User: A tryptophan, flanked by a tyrosine and a proline, marks one loop of the site on this target, a DUF1273 domain-containing protein from Eubacteriales.

The target sequence, possibly one domain of the protein, is: MKITCCFTGHRSISPNVKKKIEKRFENEIIHLVDQGVTTFLCGGALGFDTLAAHCVLRLKQHYPQVQLWLVLPCRNQAEGWAESDRVVYDQIKRQADRVIYTSDTYWPGCMHKRNRFLADHSYWCICYLNQPGGGTRYTVETCLQKGVRVINLADETPSRGDQ

The starting design, a 71-residue minibinder, is: QKMSVEELLRKVRAILRKNGGGGMTPEEFAEFIMSKSAEEAMEYINNMVKDKESKEILYILIEYAEWKADR

In silico complex, binder last:
């Protein structure tokens, strides 16, 4: 069914990038909701995932059919994070409609397993990928191989013919 | 199927030996990878190995290094 969208992006995004893409991010989510998407799968990581979760939670106020599902790699993902980041993580978890753990505790490969779950259970993917390679690149390539429709927020600017 | 850290390092060691990983131990390779951004590290791996299984093991090493770095 074409009702699910996942997110993937870099674990560190600058305040300038966040400010630059946030409105377009909301608009892309709204366009998908208008096409019948109800369920947004978020990995709960720092950076892009946190921005994505906040965008979805804000839009839920106006689109009650919208659901945020957290797909977390393990129960202890935030263990050892800075206190302010753990507070935000816990706030997002409390507001999510569903929390899925793909593993119980950390093991090498649990984040990879979570990323495969995102690709396997989504028809759409909204990402921010501005360099070749990387973990975000691998997840996007996996999505493309499976026929997931990918929207890259780094591709926001159309070609210009002036000068 | 869950892989231990020890098993990951053994698999990385085999991959590095086969593909000329500069004679680095898995620990040295992990430190080398941690000196790069996640994107640069993935690019390095894609250029070094071509088979899907080896790439996946090295991507898992990078995810492990990132997990440790966030603590």

How do they meet?

Expert: All structures and binding effects here are computed, not measured. The binder's N-terminal loop touches that tryptophan, target W107, and its first helix touches P108. Its fourth helix lies along target Y106 to H112 and reaches R11. Each new design is compared with its parent, the best design so far.

User: What does I to N at position 60 do?

Expert: It is predicted to impair binding. Binder I60 rests against target P108, G109 and H112, whereas asparagine only grazes them, so lost nonpolar contact is a plausible cost in this parent. The starting design stays.

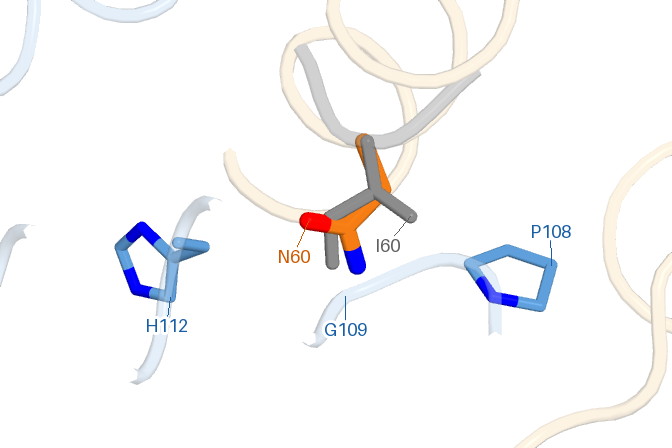
I to N at position 60 beside target P108, G109 and H112, with the old side chain gray, the new one orange and target residues blue. Dashes in these pictures mark polar contacts in a single prediction; the text follows the consensus of the predictions, so the two can differ.

User: What about A to G at position 38, Y to F at 59 and E to K at 63?

Expert: This design is far less likely to bind, by the model, and has no reliable pose. In the parent, Y59 touches target Y138, and E63 hydrogen-bonds to the backbone of target H112. Lysine cannot accept such a bond, though any of the mutations could contribute.

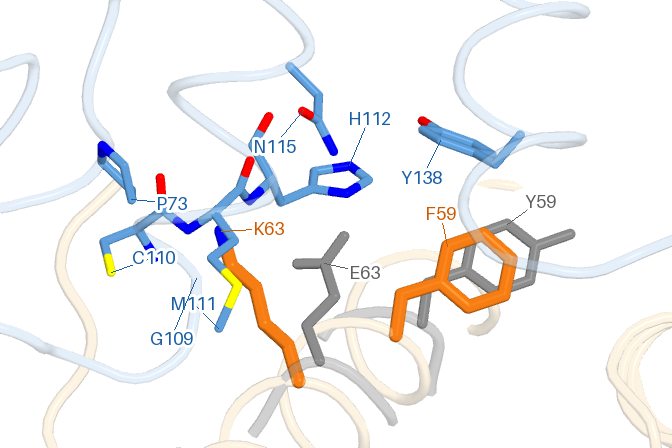
E to K at position 63 and Y to F at 59, overlaid on the parent's pose near target M111, H112 and Y138.

User: And K to E at position 2, I to N at 60 and E to D at 63?

Expert: Together they are predicted to improve binding, and this design becomes the parent. Binder E63 hydrogen-bonds to the target's H112 backbone; the shorter D63 bonds to the backbone of G109, M111 and H112, and to Y106. Its carboxylate probably suits the exposed backbone NH groups where a target helix begins. Binder N60 touches target P108 and G109, and E2 keeps the W107 contact. N60 is unfavorable alone, so context matters, but neither companion is isolated.

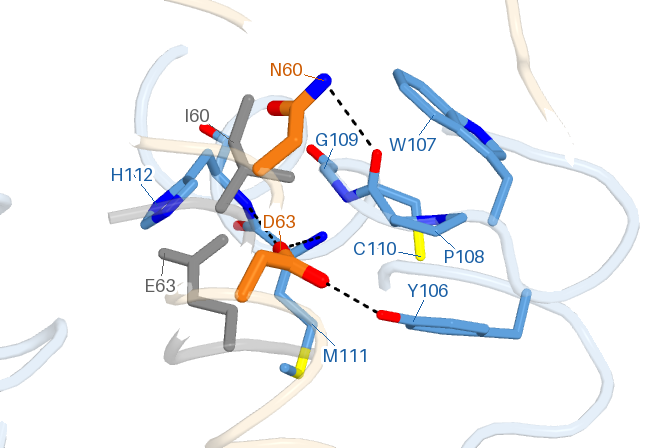
E to D at position 63 and I to N at 60, against target Y106 through H112.

User: Next is L to F at position 8, M to R at 34 and M to I at 42.

Expert: The model makes this one less likely to bind, so the parent stays. Binder F8 still touches target P108, R34 loses a faint contact with P132, and I42 gains one with G133. Meanwhile, binder D63 loses its bonds to the target's M111 and H112 backbone, which may outweigh that gain.

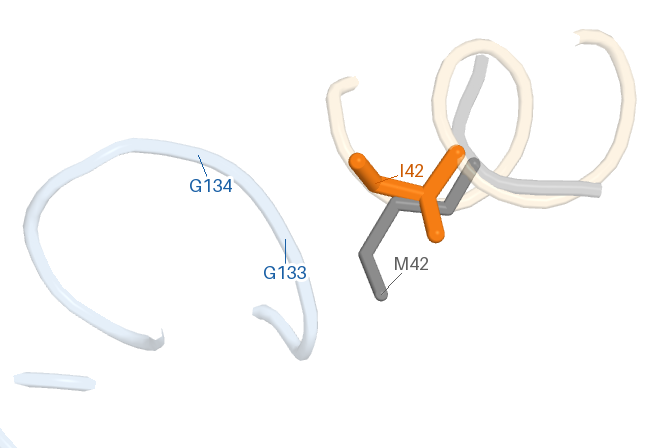
M to I at position 42 near target G133 and G134, with the parent overlaid on the new pose.

User: How about M to Q at position 34, A to G at 38 and E to L at 39?

Expert: Predicted binding is greatly impaired. Binder A38 rests on target R137, while G38 only brushes P132 to G134. Binder Q34 makes no lasting contact and L39 only faint ones, and backbone bonds to target H112 and G135 disappear. Glycine may loosen the binder's third helix, but it is not tested alone.

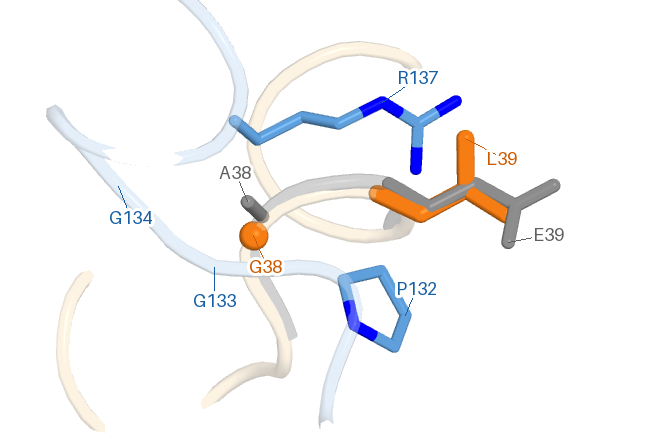
A to G at position 38 and E to L at 39 near target P132 to G134 and R137, with the parent overlaid on the new pose.

User: Suppose we take S to T at position 37, A to G at 38 and D to E at 63.

Expert: That is far less likely to bind, by the model, which cannot place it confidently. The parent's S37 only skims target P132 and G133, so removing A38's contact with R137 or disturbing D63's hydrogen bonds seems the likelier cause.

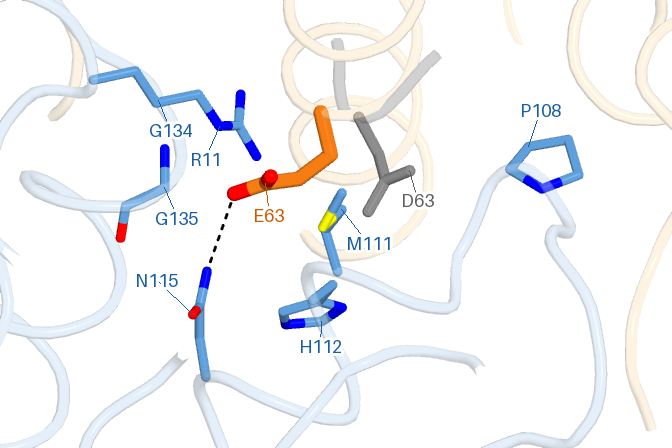
D to E at position 63, with target residues including P108, M111 and H112.

User: What happens with E to A at position 2, N to S at 60 and E to Q at 66?

Expert: A large impairment of binding is predicted, with no dependable pose. In the parent, E2 touches target W107, N60 touches P108 and G109, and E66 bonds to the G135 backbone. Shorter side chains and lost negative charge could both matter.

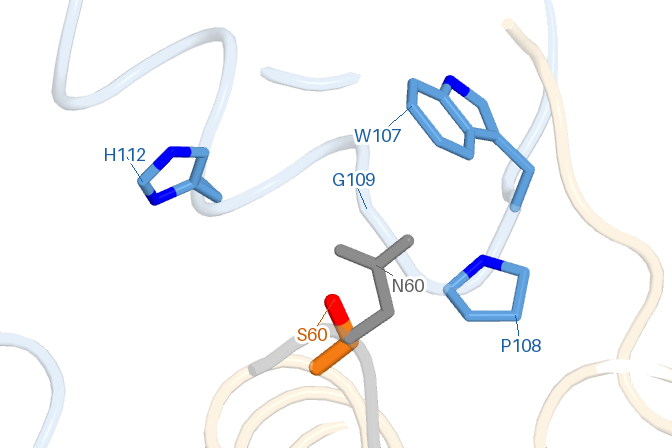
N to S at position 60, beside target W107, P108, G109 and H112.

User: And K to F at position 36, E to L at 66 and R to K at 71?

Expert: By the model, binding is much less likely, and the pose is uncertain. Binder K36 hardly meets the target, but leucine cannot make E66's side-chain hydrogen bonds. Lysine also lacks the broad guanidinium of binder R71, a residue that bonds to the backbone of target Q77 and E79 and lies against G80 and W81.

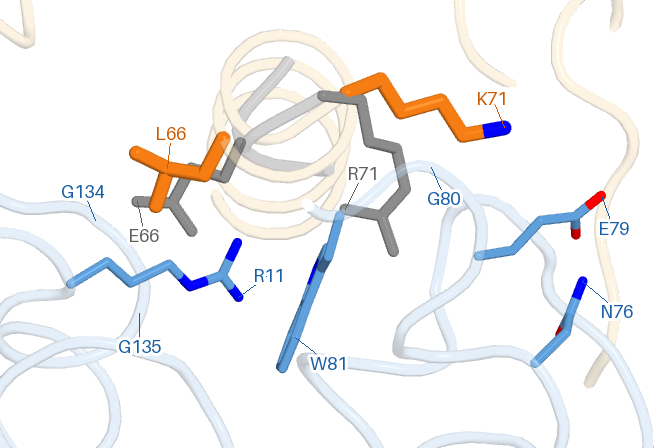
R to K at position 71 and E to L at 66, with target R11, E79, W81 and G135.

User: What does E to Y at position 39 do alone?

Expert: It is predicted to impair binding. Binder E39 lightly touches target R137, while tyrosine finds no stable partner, and binder R71 loses target W81. Removing a negative charge near arginine may be the cost.

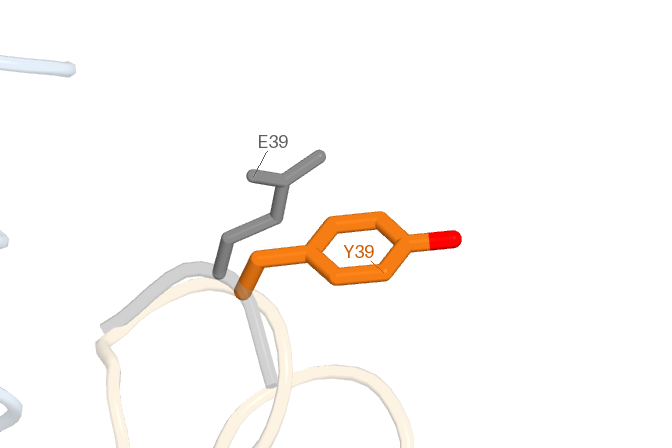
E to Y at position 39, with no target residue close enough to draw.

User: And L to F at position 8 alone?

Expert: The design is less likely to bind, by the model. Both side chains touch target P108. Binder N60 and D63 gain hydrogen bonds to target H112, but N60 leaves G109 and D63 loses its bonds to the M111 and H112 backbone. In this parent, the larger ring may nudge the fourth helix out of position.

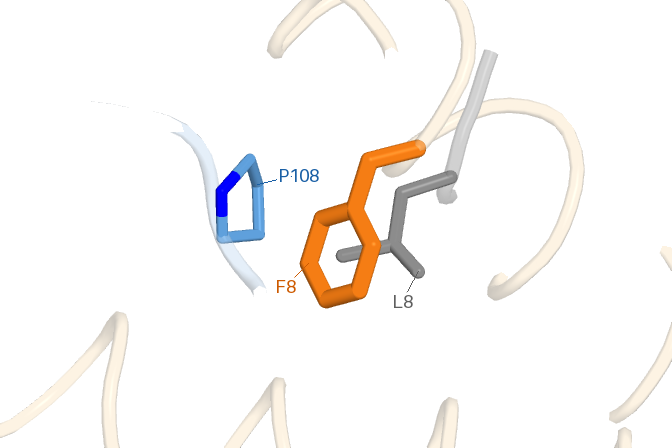
L to F at position 8, beside target P108.

User: What about E to I at position 2, M to E at 3 and M to F at 42?

Expert: These are predicted to impair binding severely. Binder position 2 moves from target W107 to P108, position 3 loses its light touch on W107, and F42 gains R137 and E141. Binder N60 comes away from target P108 and G109, and D63 loses its M111 backbone bond, suggesting that a gain at the edge cannot repay losses at the center.

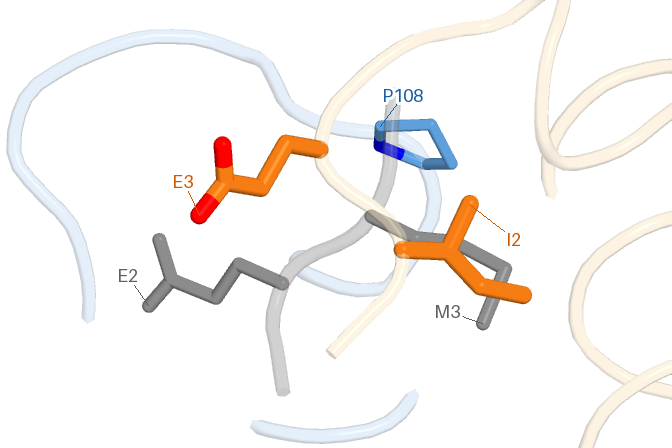
E to I at position 2 and M to E at 3 near target P108, with the parent overlaid on the new pose.

User: Now consider A to P at position 38, N to D at 60 and W to Y at 67.

Expert: Binding becomes far less likely, by the model, and no trustworthy pose emerges. The parent's W67 spans target C74, N76, Q77, Y106 and M111, a patch tyrosine may cover less fully. Proline and the added charge could also alter the contacts with target R137 and P108, respectively.

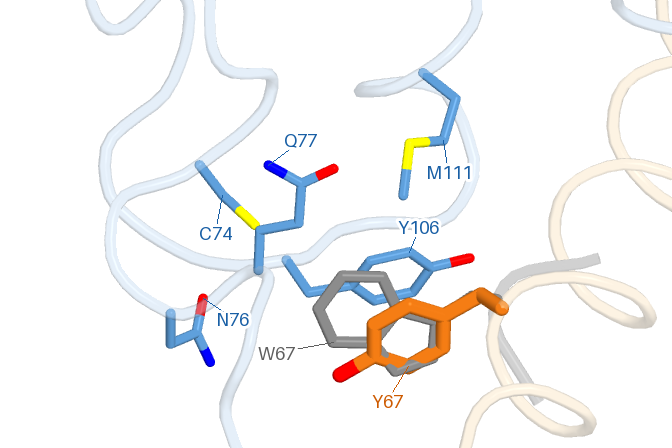
W to Y at position 67, among target C74, N76, Q77, Y106 and M111.

User: How does L to F at position 8 fare with I to L at 33 and A to F at 38?

Expert: The combination is predicted to improve binding and becomes the parent. Where binder A38 touches only target R137, F38 lies against R137, Y138 and E141, and its backbone bonds to that of P132. Binder E2 also gains a salt bridge with target K113. F8 stays on target P108 and is unfavorable alone, and position 33 remains off the interface. The broad ring at 38 is therefore the likeliest contributor, although it is not isolated.

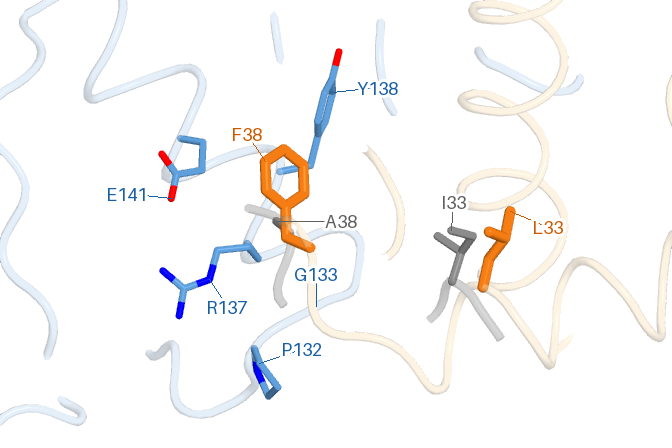
A to F at position 38 and I to L at 33, with target P132, G133, R137, Y138 and E141.

User: What follows from N to F at position 60, Y to S at 64 and R to W at 71?

Expert: The model makes binding far less likely and leaves the pose unresolved. The parent's N60 now hydrogen-bonds to the target's P108 backbone, Y64 rests on P108, and R71 bonds to the Q77 and E79 backbone. The replacements plausibly sacrifice both polar bonding and shape fit.

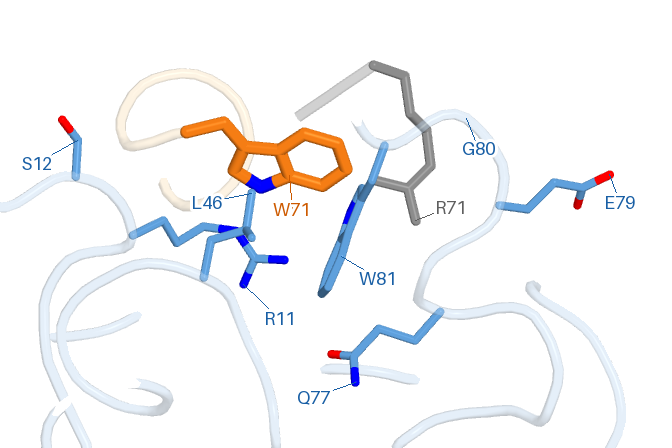
R to W at position 71, overlaid on the parent's pose near target Q77, E79, G80 and W81.

User: And Q to N at position 1, E to D at 2 and D to E at 63?

Expert: A large loss in binding is predicted. Binder position 1 still grazes target W107, and D2 gains a hydrogen bond to W107 but loses the K113 salt bridge. Binder E63 keeps bonds to the target's G109 and M111 backbone while losing those to Y106 and the H112 backbone. Glutamate may be too long for the fit aspartate achieves, though the other mutations may share responsibility.

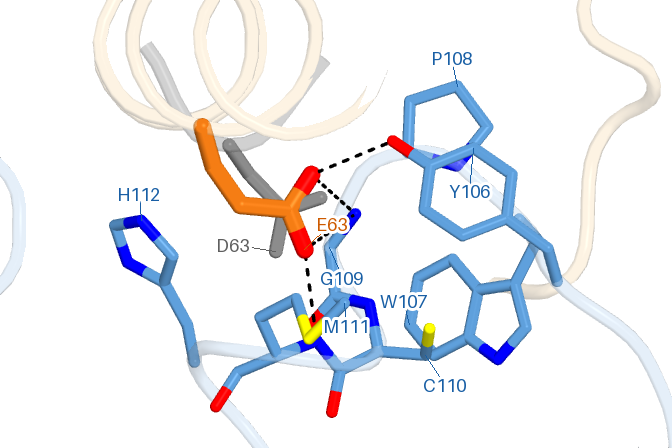
D to E at position 63, against target Y106 through H112.

User: What about just N to D at position 60?

Expert: That alone is predicted to impair binding greatly. Binder D60 still touches target P108 but loses the backbone bond and the G109 contact, and binder D63 loses bonds to target Y106 and G109. Asparagine's amide can donate a hydrogen to a backbone carbonyl; aspartate cannot, and it may also repel D63.

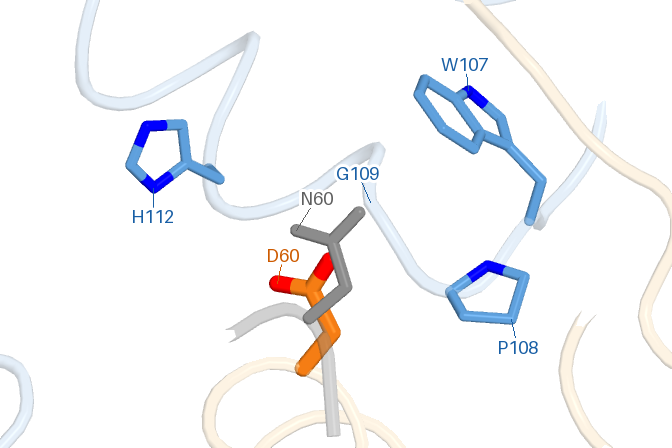
N to D at position 60, beside target W107, P108, G109 and H112.

User: And just K to S at position 36?

Expert: This design is more likely to bind, by the model, and becomes the parent. Both side chains only skim target G133, so direct contact does not explain it. Elsewhere, binder D63 gains target P108, and binder E39 forms a salt bridge with R137, though it also nears the like-charged E141. Removing lysine may free E39 to pair with the target.

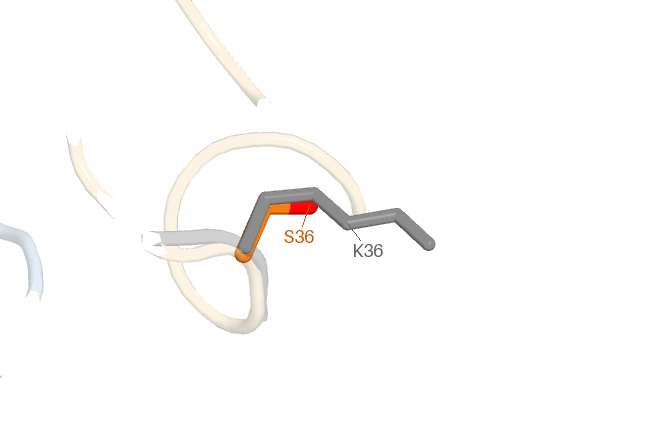
K to S at position 36, with no target residue near enough to show.

User: How about V to I at position 5, M to I at 42 and Y to F at 44?

Expert: They are predicted to impair binding, so the parent stays. Binder I5 keeps target Y106 and P108, I42 loses a faint Y138 contact, and position 44 remains off the interface. Binder F38 gains target G133, but Y59 loses its bond to H112 and D63 leaves P108, hinting at a shifted fourth helix.

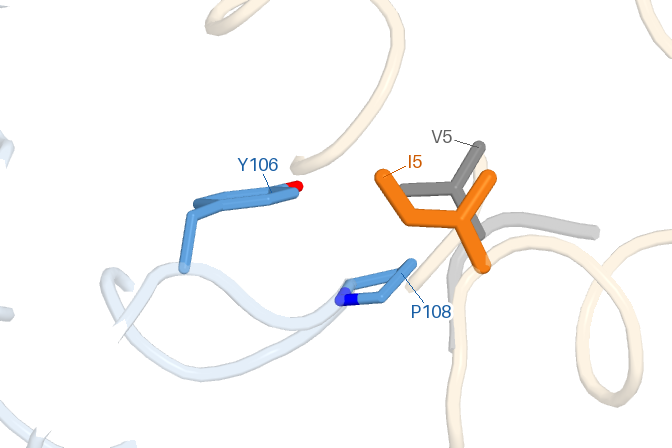
V to I at position 5, beside target Y106 and P108.

User: And E to P at position 2, K to T at 52 and N to I at 60?

Expert: By the model, this design is far less likely to bind. Binder P2 keeps target W107, and position 52 has no lasting contact either way. Binder I60 touches target P108 and G109 but loses the backbone bond, while V5 leaves Y106 and Y59 loses its H112 bond. Isoleucine is favored in the starting design, so the preference here may depend on neighbors such as D63.

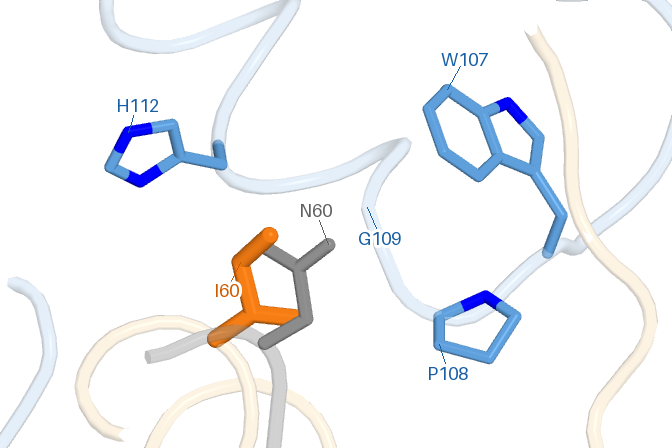
N to I at position 60, beside target W107, P108, G109 and H112.

User: Which design is best overall, and what does this target want?

Expert: The best is the parent that gains S36. It also carries E2, F8, L33, F38, N60 and D63, has a confidently predicted interface, and is far more likely to bind than the start, by the model.

Its sequence is: QEMSVEEFLRKVRAILRKNGGGGMTPEEFAEFLMSSSFEEAMEYINNMVKDKESKEILYNLIDYAEWKADR

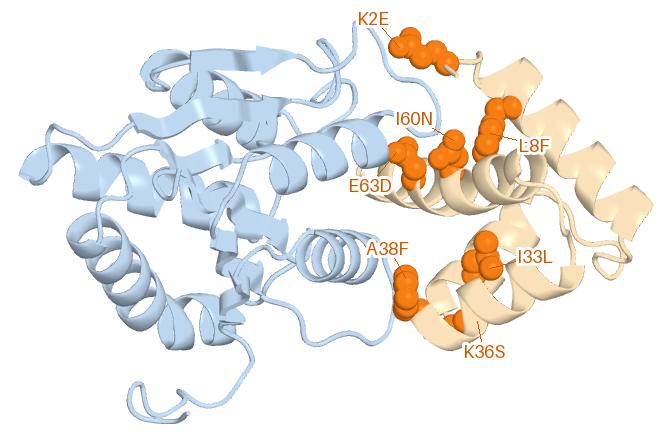
The whole final complex, with the target pale blue, the binder pale orange and side chains that differ from the start as orange spheres.

The predictions favor a fourth helix that satisfies the target's exposed backbone. Binder D63 offers a short carboxylate to target G109 through H112, and alongside it N60 offers a neutral amide to P108. Binder W67 covers the patch around target Y106 and M111, acidic E66 and D70 pair with R11, and R71 bonds to the Q77 and E79 backbone.

Around that core, they favor nonpolar contact with target Y106 and P108 from binder V5 and Y64, an aromatic ring at binder 38 against target R137 and Y138, an acid at 39 and serine at 36. Several of these preferences rest on grouped mutations or retained contacts.

The predictions argue against aspartate at binder 60 and tyrosine at 39 and, less certainly, against glycine at 38 or a longer side chain at 63. Added bulk tends to be disfavored when it costs D63 its backbone bonds.